# Nanobody designs against a PemK/MazF family toxin

The target is a type II toxin-antitoxin system PemK/MazF family toxin from Mycobacterium avium complex.

Target sequence: MNRAMQSNVYRVDFGRGPTPWVVLSNDSRNRNLDTVLAARITTTTTNARPPTVVPLNAADPVSGYVLVDDIVQLYHDELTEPFGSLSLPTMREISAALRIALP

Starting nanobody, numbered sequentially along the chain: QVQLVESGGGLVQAGGSLTLSCVASGRISNINAMGWFRQAPGKEREFVAAIGRNSGSTNYADSVKGRFTISRDDAKNTVYLQMNSLKPEETAVYYCAATLSLFSPIDPYYYQYWGQGTQVTVSS

Predicted complex (target, then binder):
Amino acid sequence: MNRAMQSNVYRVDFGRGPTPWVVLSNDSRNRNLDTVLAARITTTTTNARPPTVVPLNAADPVSGYVLVDDIVQLYHDELTEPFGSLSLPTMREISAALRIALP
Amino acid sequence: QVQLVESGGGLVQAGGSLTLSCVASGRISNINAMGWFRQAPGKEREFVAAIGRNSGSTNYADSVKGRFTISRDDAKNTVYLQMNSLKPEETAVYYCAATLSLFSPIDPYYYQYWGQGTQVTVSS
Repeated sequence: MNRAMQSNVYRVDFGRGPTPWVVLSNDSRNRNLDTVLAARITTTTTNARPPTVVPLNAADPVSGYVLVDDIVQLYHDELTEPFGSLSLPTMREISAALRIALP
Repeated sequence: QVQLVESGGGLVQAGGSLTLSCVASGRISNINAMGWFRQAPGKEREFVAAIGRNSGSTNYADSVKGRFTISRDDAKNTVYLQMNSLKPEETAVYYCAATLSLFSPIDPYYYQYWGQGTQVTVSS
């Protein structure tokens, strides 16, 4: 059984093709619960880019933006296509953005 | 995976009523809301109504407030849309959708699961 860990990126297919998601939840939760909390990675931005949209950089395994306020609960076995991990600087920016989205 | 199956569409005269149903099956425990969207020919898919799975909170498009009611039956994993006083401009394919997202019940971009749609035709 694959065990999803914080900062890992997966492609997830909800029936309309795979889309990339990053695990945000801490590893204690990830080890002890059947689900993780994840945020979407997108190449599309809205008309305005709020502070909860975190750009990815060259150290990250994918390009685009993390939509930190688009948080979903996913089961470990839905995270079947691993795609690397986000860099530490990116994860620090995500943490700052989470404090904005979930004060 | 989640499957959504709509039913209840059809032909109705203006001023009439219809009830749409959407049955959810599969791994449904992490769904945060279910809702209805509609798409008329040549138009973008638009929000109609949504209901929170845990909270029971409802949200309606302004154009349907007071005429449409969304409800749920948790024992049957079914969401209903009661549509009263239907207007010809409400002719569209109506889609059931489910979101895992916590924050955006009105934007179809944030819905992960979709039904195949059911046609509603309102004749004048």

All structures and binding outcomes here come from computation, not measurement.

## CDR3 and its neighboring loops

Glycine in place of the binder's Ser29 (CDR1), with leucine in place of Phe103 (CDR3), likely favors complex formation in the model. Position 29 gives up its hydrogen bond to target Tyr75, while Leu103 lies against target Asp70 as well as Asp69, which the phenylalanine already touched. The flexible leucine may fit better, though neither swap is tested alone. This design becomes the current lead.

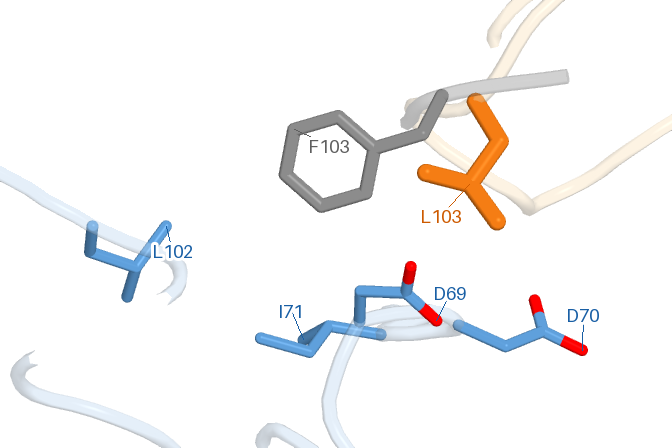
Leucine in place of Phe103 near target Asp69, Asp70 and Ile71, with the old side chain gray, the new one orange and target residues blue. In every panel, a dashed line is a polar contact in that particular model; the text follows the consensus of the predictions, so the two can differ.

The variant with arginine in place of Tyr109 and isoleucine in place of Tyr113, both in CDR3, is predicted to bind less strongly than the current lead. Arg109 keeps the backbone hydrogen bond to target Arg40 but loses tyrosine's packing against Arg40 and Leu67 and its hydrogen bond to Thr42. A positive charge beside Arg40 may also be unwelcome. Ile113 still meets target Phe14. Both swaps are dropped.

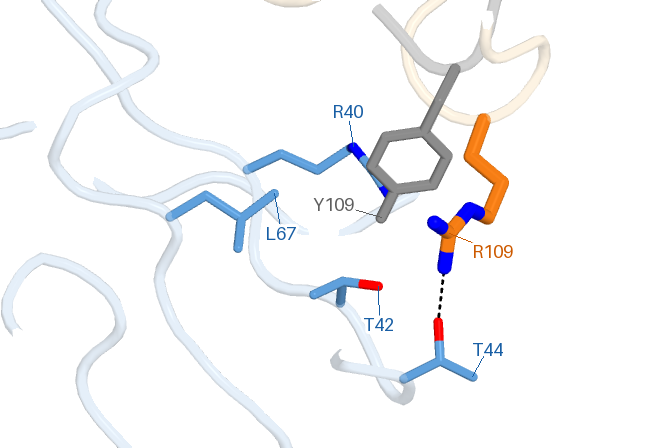
Arginine in place of Tyr109, with target Arg40, Thr42, Thr44 and Leu67.

With phenylalanine in place of Leu100, alanine in place of Leu102, tryptophan in place of Tyr109 and valine in place of Tyr110, all in CDR3, predicted binding is far weaker. The original residues touch target Phe14, Val72, Ile71, Arg40 and Asp70, among others. The new design has no reliable placement on the target, so no single swap can be blamed, and the current lead stands.

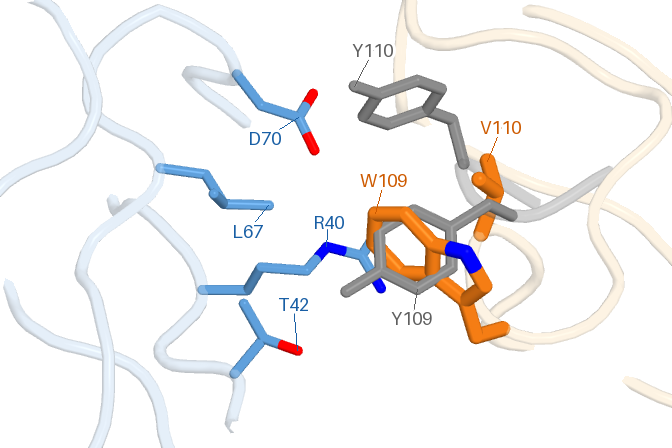
Tryptophan in place of Tyr109 and valine in place of Tyr110, with target Arg40, Thr42, Leu67 and Asp70.

Applied to this binder, threonine in place of Leu102 plus lysine in place of Tyr109 is predicted to be detrimental. Thr102 only grazes target Ile71, as leucine did. Lys109, like arginine, retains just the backbone bond to target Arg40, again suggesting that a cation suits this spot poorly. Neither swap is kept.

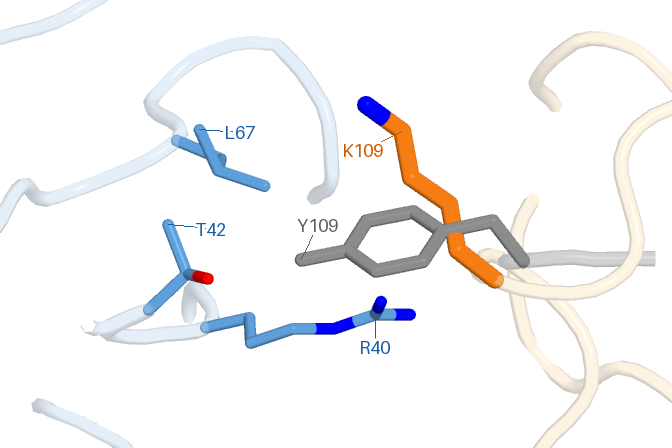
Lysine in place of Tyr109, with target Arg40, Thr42 and Leu67.

Computationally, the binder carrying valine in place of Ile31 (CDR1), lysine in place of Gly52 (CDR2) and asparagine in place of Ser101 (CDR3) compares favorably with the current lead, and replaces it. Asn101 keeps serine's hydrogen bond to target Asp70, and its longer amide side chain adds one to the backbone of Asp69. That is a plausible source of the gain, although Val31 and Lys52, which make no lasting contact, could act indirectly. Elsewhere, binder Asn30 now bonds to target Glu78, binder Leu102 reaches target Leu37, and framework Arg45 no longer sits near the like-charged target Arg16.

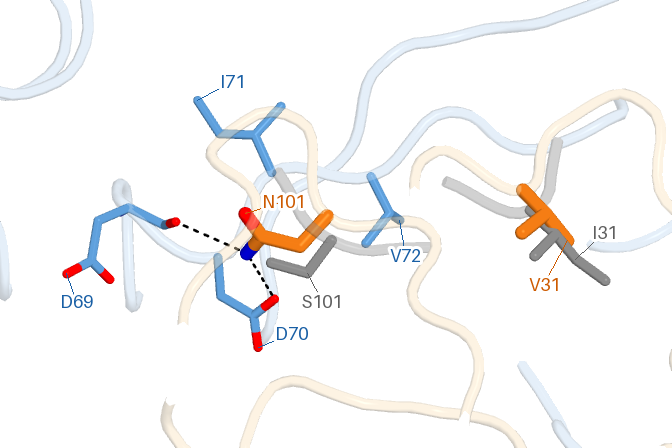
Asparagine in place of Ser101 and valine in place of Ile31, with target Asp69, Asp70, Ile71 and Val72.

## CDR1 and CDR3 along the target's strands

Our calculations indicate that tryptophan in place of Arg27 and isoleucine in place of Asn30, both in CDR1, strongly disfavor complex formation. Both newcomers still rest against target Tyr75, but position 27 loses its salt bridge to Asp77, and position 30 its hydrogen bonds to Glu78 and the Gln73 backbone. Hydrophobic bulk seems a poor substitute for polar pairing on this acidic patch. The current lead stays.

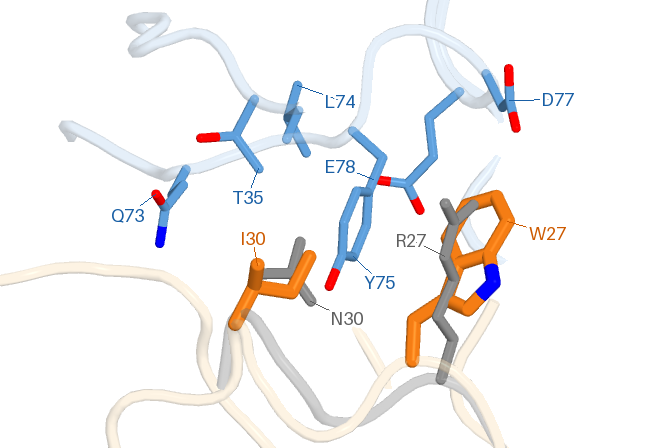
Isoleucine in place of Asn30 and tryptophan in place of Arg27, with target Gln73, Tyr75, Asp77 and Glu78.

Isoleucine in place of Pro105, in CDR3, likely leaves complex formation about unchanged in the model. Neither residue holds a steady contact. Nearby, binder Leu103 gains packing with target Ile71 and Leu102, while the binder's own Leu102 leaves target Leu37, shifts that may offset each other. The swap is not adopted.

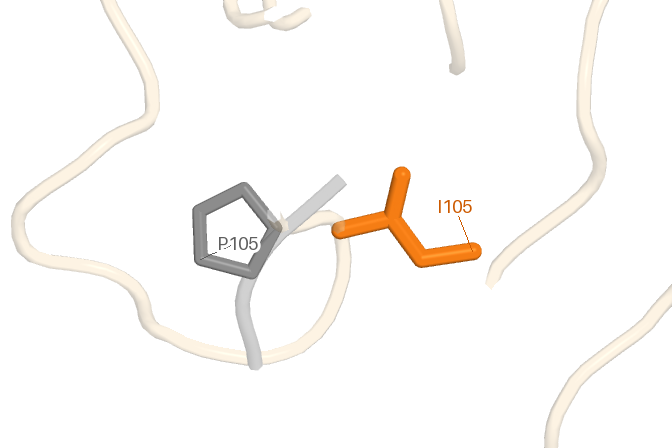
Isoleucine in place of Pro105, with no target residue close enough to draw.

The variant with arginine in place of Asn30, tyrosine in place of Leu102 and valine in place of Tyr109 is expected to bind far less strongly. These swaps alter the sites that hydrogen-bond to target Gln73, Ile71 and Arg40 all at once. No dependable complex emerges, so their separate effects are unknown, and the design is set aside.

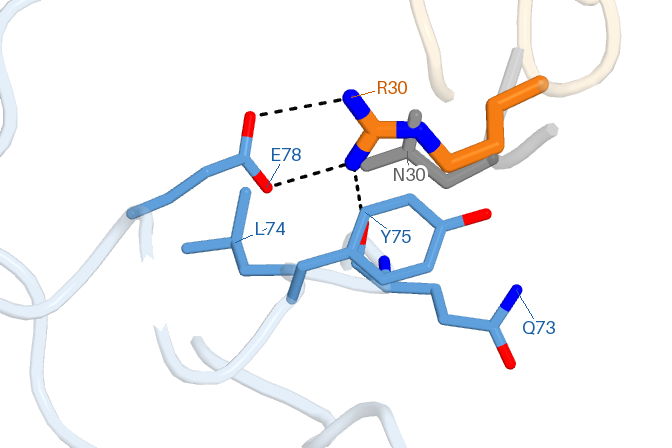
Arginine in place of Asn30, with target Gln73, Leu74, Tyr75 and Glu78.

Predicted binding is weaker with tyrosine in place of Arg27 and valine in place of Leu102. Tyr27 hydrogen-bonds to target Asp77, but a neutral ring cannot form arginine's salt bridge. Val102 preserves the backbone pairing with target Ile71, yet the shorter side chain no longer reaches Leu37. Either loss could matter, and the current lead is unchanged.

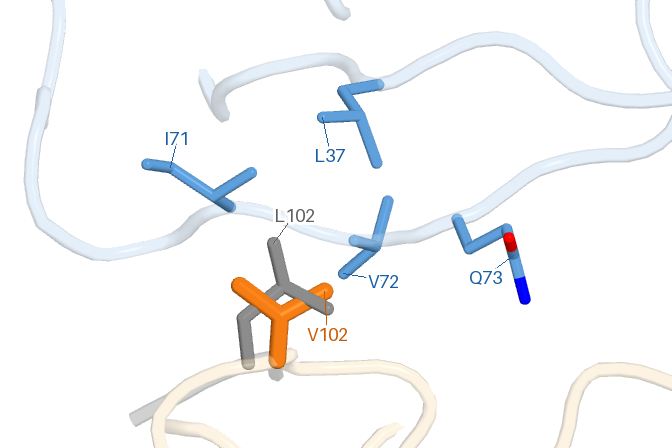
Valine in place of Leu102, with target Leu37, Ile71, Val72 and Gln73.

Methionine in place of Leu100, together with serine in place of Tyr113, is predicted to hurt binding. Met100 keeps leucine's contacts with target Phe14 and Val72 and adds a backbone hydrogen bond to Gln73. Little Ser113 loses hold of Phe14, which seems the likelier cost, and binder Gln1 loses its bond to the target's Asp13 backbone. The pair is discarded.

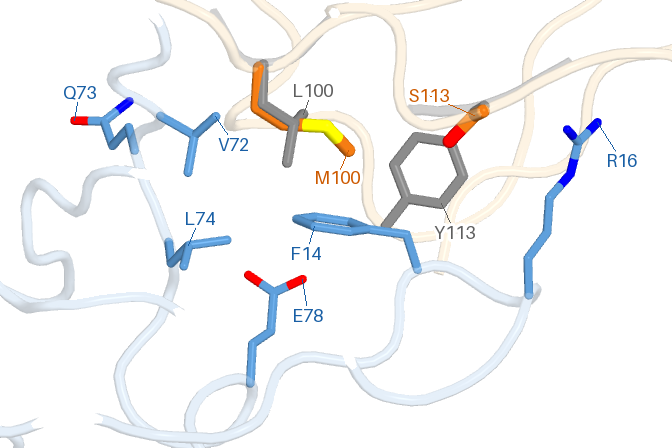
Methionine in place of Leu100 and serine in place of Tyr113, with target Phe14, Arg16, Val72 and Gln73.

Computationally, the binder carrying arginine in place of Gly29, valine in place of Leu103, isoleucine in place of Tyr109 and asparagine in place of Tyr111 (CDR3) compares unfavorably with the current lead. Arg29 gains a salt bridge to target Asp34 and a hydrogen bond to Tyr75. However, Val103 only skims target Asp69, Ile109 loses the Thr42 bond and Arg40 packing, and Asn111 gives up a faint contact with Arg16. The losses appear to outweigh the new bridge, and nothing carries forward.

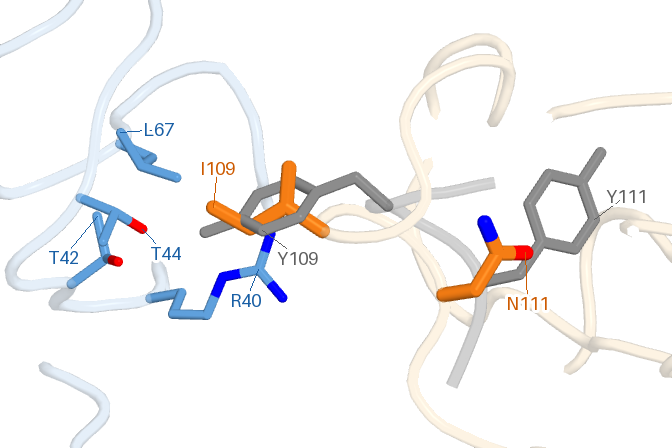
Isoleucine in place of Tyr109 and asparagine in place of Tyr111, with target Arg40, Thr42, Thr44 and Leu67.

Our calculations indicate that asparagine in place of Arg27, aspartate in place of Asn30, phenylalanine in place of Leu103 and tryptophan in place of Tyr110 strongly disfavor complex formation. The binder's position is too uncertain to read contacts from. Removing a positive charge and adding a negative one opposite target Asp77 and Glu78 could be responsible, as could the larger rings near Asp69 and Asp70. The current lead remains.

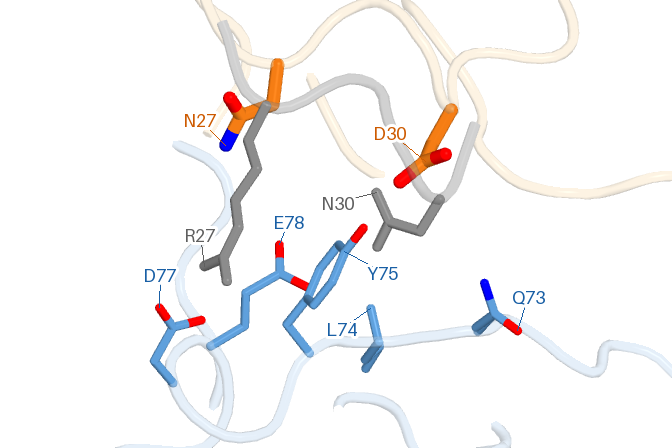
Aspartate in place of Asn30 and asparagine in place of Arg27, with target Gln73, Tyr75, Asp77 and Glu78.

## The middle of CDR3 and the interface rim

Leucine in place of Ile106, in CDR3, likely favors complex formation in the model. Neither isomer steadily touches the target. Binder Leu103 gains contact with target Leu102, while binder Arg45 returns near target Arg16. Moving the side-chain branch away from the backbone may help the loop settle, but the contacts give no clear explanation. This design is now the current lead.

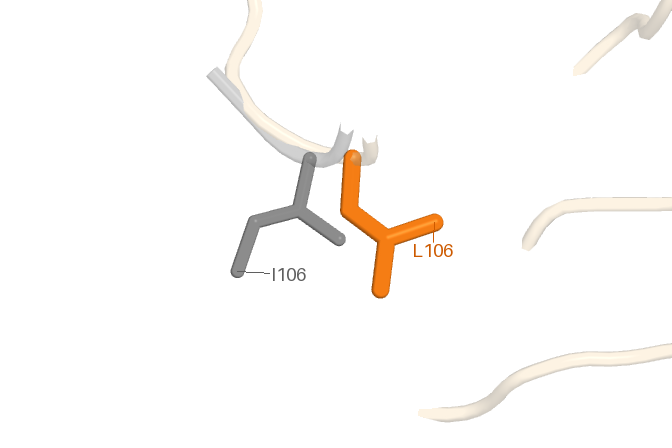
Leucine in place of Ile106, with no target residue close enough to draw.

The variant with isoleucine in place of Pro105 and glutamate in place of Pro108, both in CDR3, is predicted to bind less strongly. Neither position has a lasting contact before or after, yet binder Asn101 and Tyr110 lose their hydrogen bonds to target Asp69. Removing both prolines may loosen the loop in this sequence context. The design is not kept.

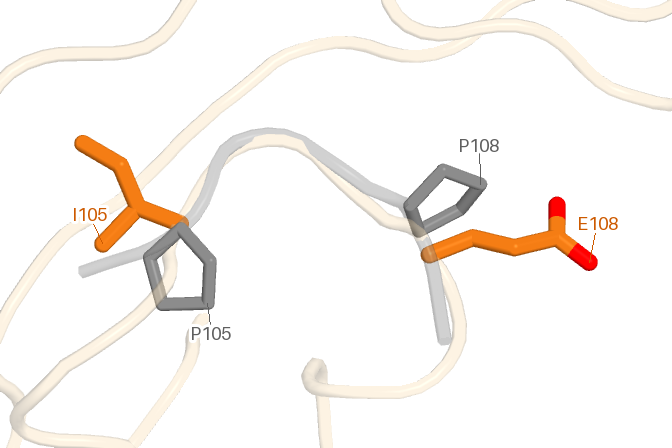
Isoleucine in place of Pro105 and glutamate in place of Pro108, with no target residue close enough to draw.

With serine in place of Gly29, isoleucine in place of Pro105, threonine in place of Tyr109 and phenylalanine in place of Tyr111, predicted binding is stronger. Ser29 restores the hydrogen bond to target Tyr75, and Ile105 now leans on Asp69. Thr109 trades tyrosine's packing against Arg40 and Leu67 for a backbone bond to Arg40, so a ring is evidently not essential there. Phe111 makes no steady contact. The swaps share the credit and enter the current lead together.

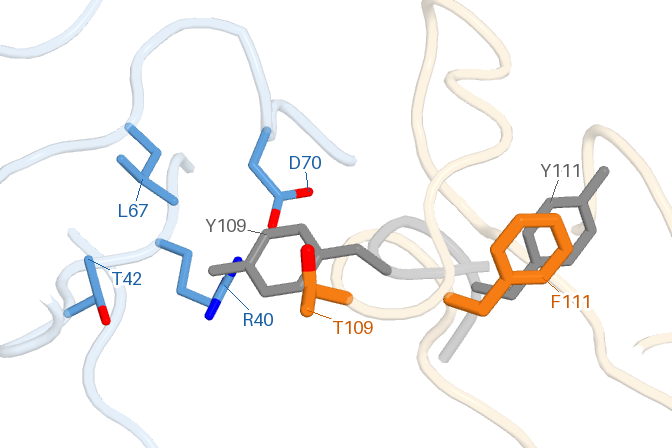
Threonine in place of Tyr109 and phenylalanine in place of Tyr111, with target Arg40, Thr42, Leu67 and Asp70.

Serine in place of Asn54 and aspartate in place of Gly56 (CDR2), with glycine in place of Ser104 and glutamate in place of Pro108 (CDR3), are predicted to benefit binding. None of these positions steadily meets the target, and the only new contact joins binder Leu103 to target Ile71, leaving the gain largely unexplained. Losing both prolines is tolerated here, so its effect appears to depend on the surrounding sequence. All these swaps are kept.

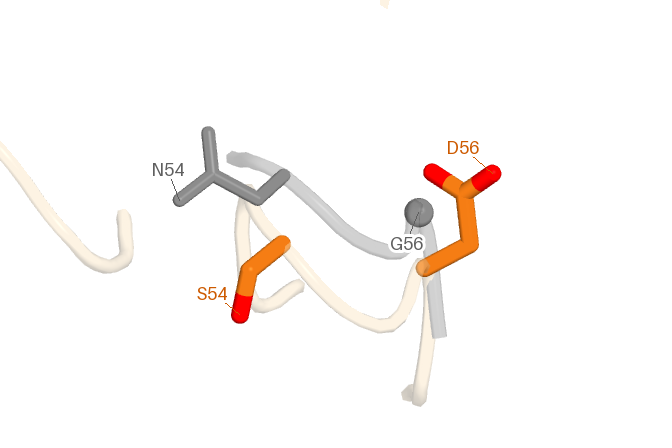
Serine in place of Asn54 and aspartate in place of Gly56, with no target residue close enough to draw.

## What the target wants from a binder

That last design is the overall best, with a confidently modelled interface and far better predicted binding than the start.

Final sequence: QVQLVESGGGLVQAGGSLTLSCVASGRISNVNAMGWFRQAPGKEREFVAAIKRSSDSTNYADSVKGRFTISRDDAKNTVYLQMNSLKPEETAVYYCAATLNLLGILDETYFQYWGQGTQVTVSS

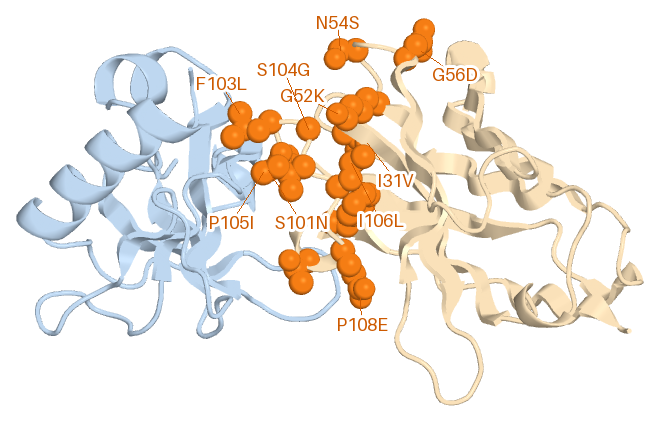
The final complex, with the target pale blue, the binder pale orange and side chains that differ from the start as orange spheres.

The predictions favor a CDR3 that follows the target from Asp69 to Val72. Binder positions 100, 102 and 103 suit leucine, with Leu102 pairing its backbone with target Ile71. Asn101 and Tyr110 supply hydrogen-bond donors for target Asp69 and Asp70. Position 109 suits a neutral, hydroxyl-bearing residue, tyrosine or threonine, beside target Arg40, and Tyr113 offers a ring to target Phe14.

In CDR1, they favor a positive Arg27 against target Asp77 and an amide at position 30 for the Gln73 backbone, with Ser29 an optional partner for Tyr75.

They argue against a positive charge at 109, replacing Arg27, Asn30 or Leu102, and shrinking Tyr113, although each of these was tried only alongside other swaps.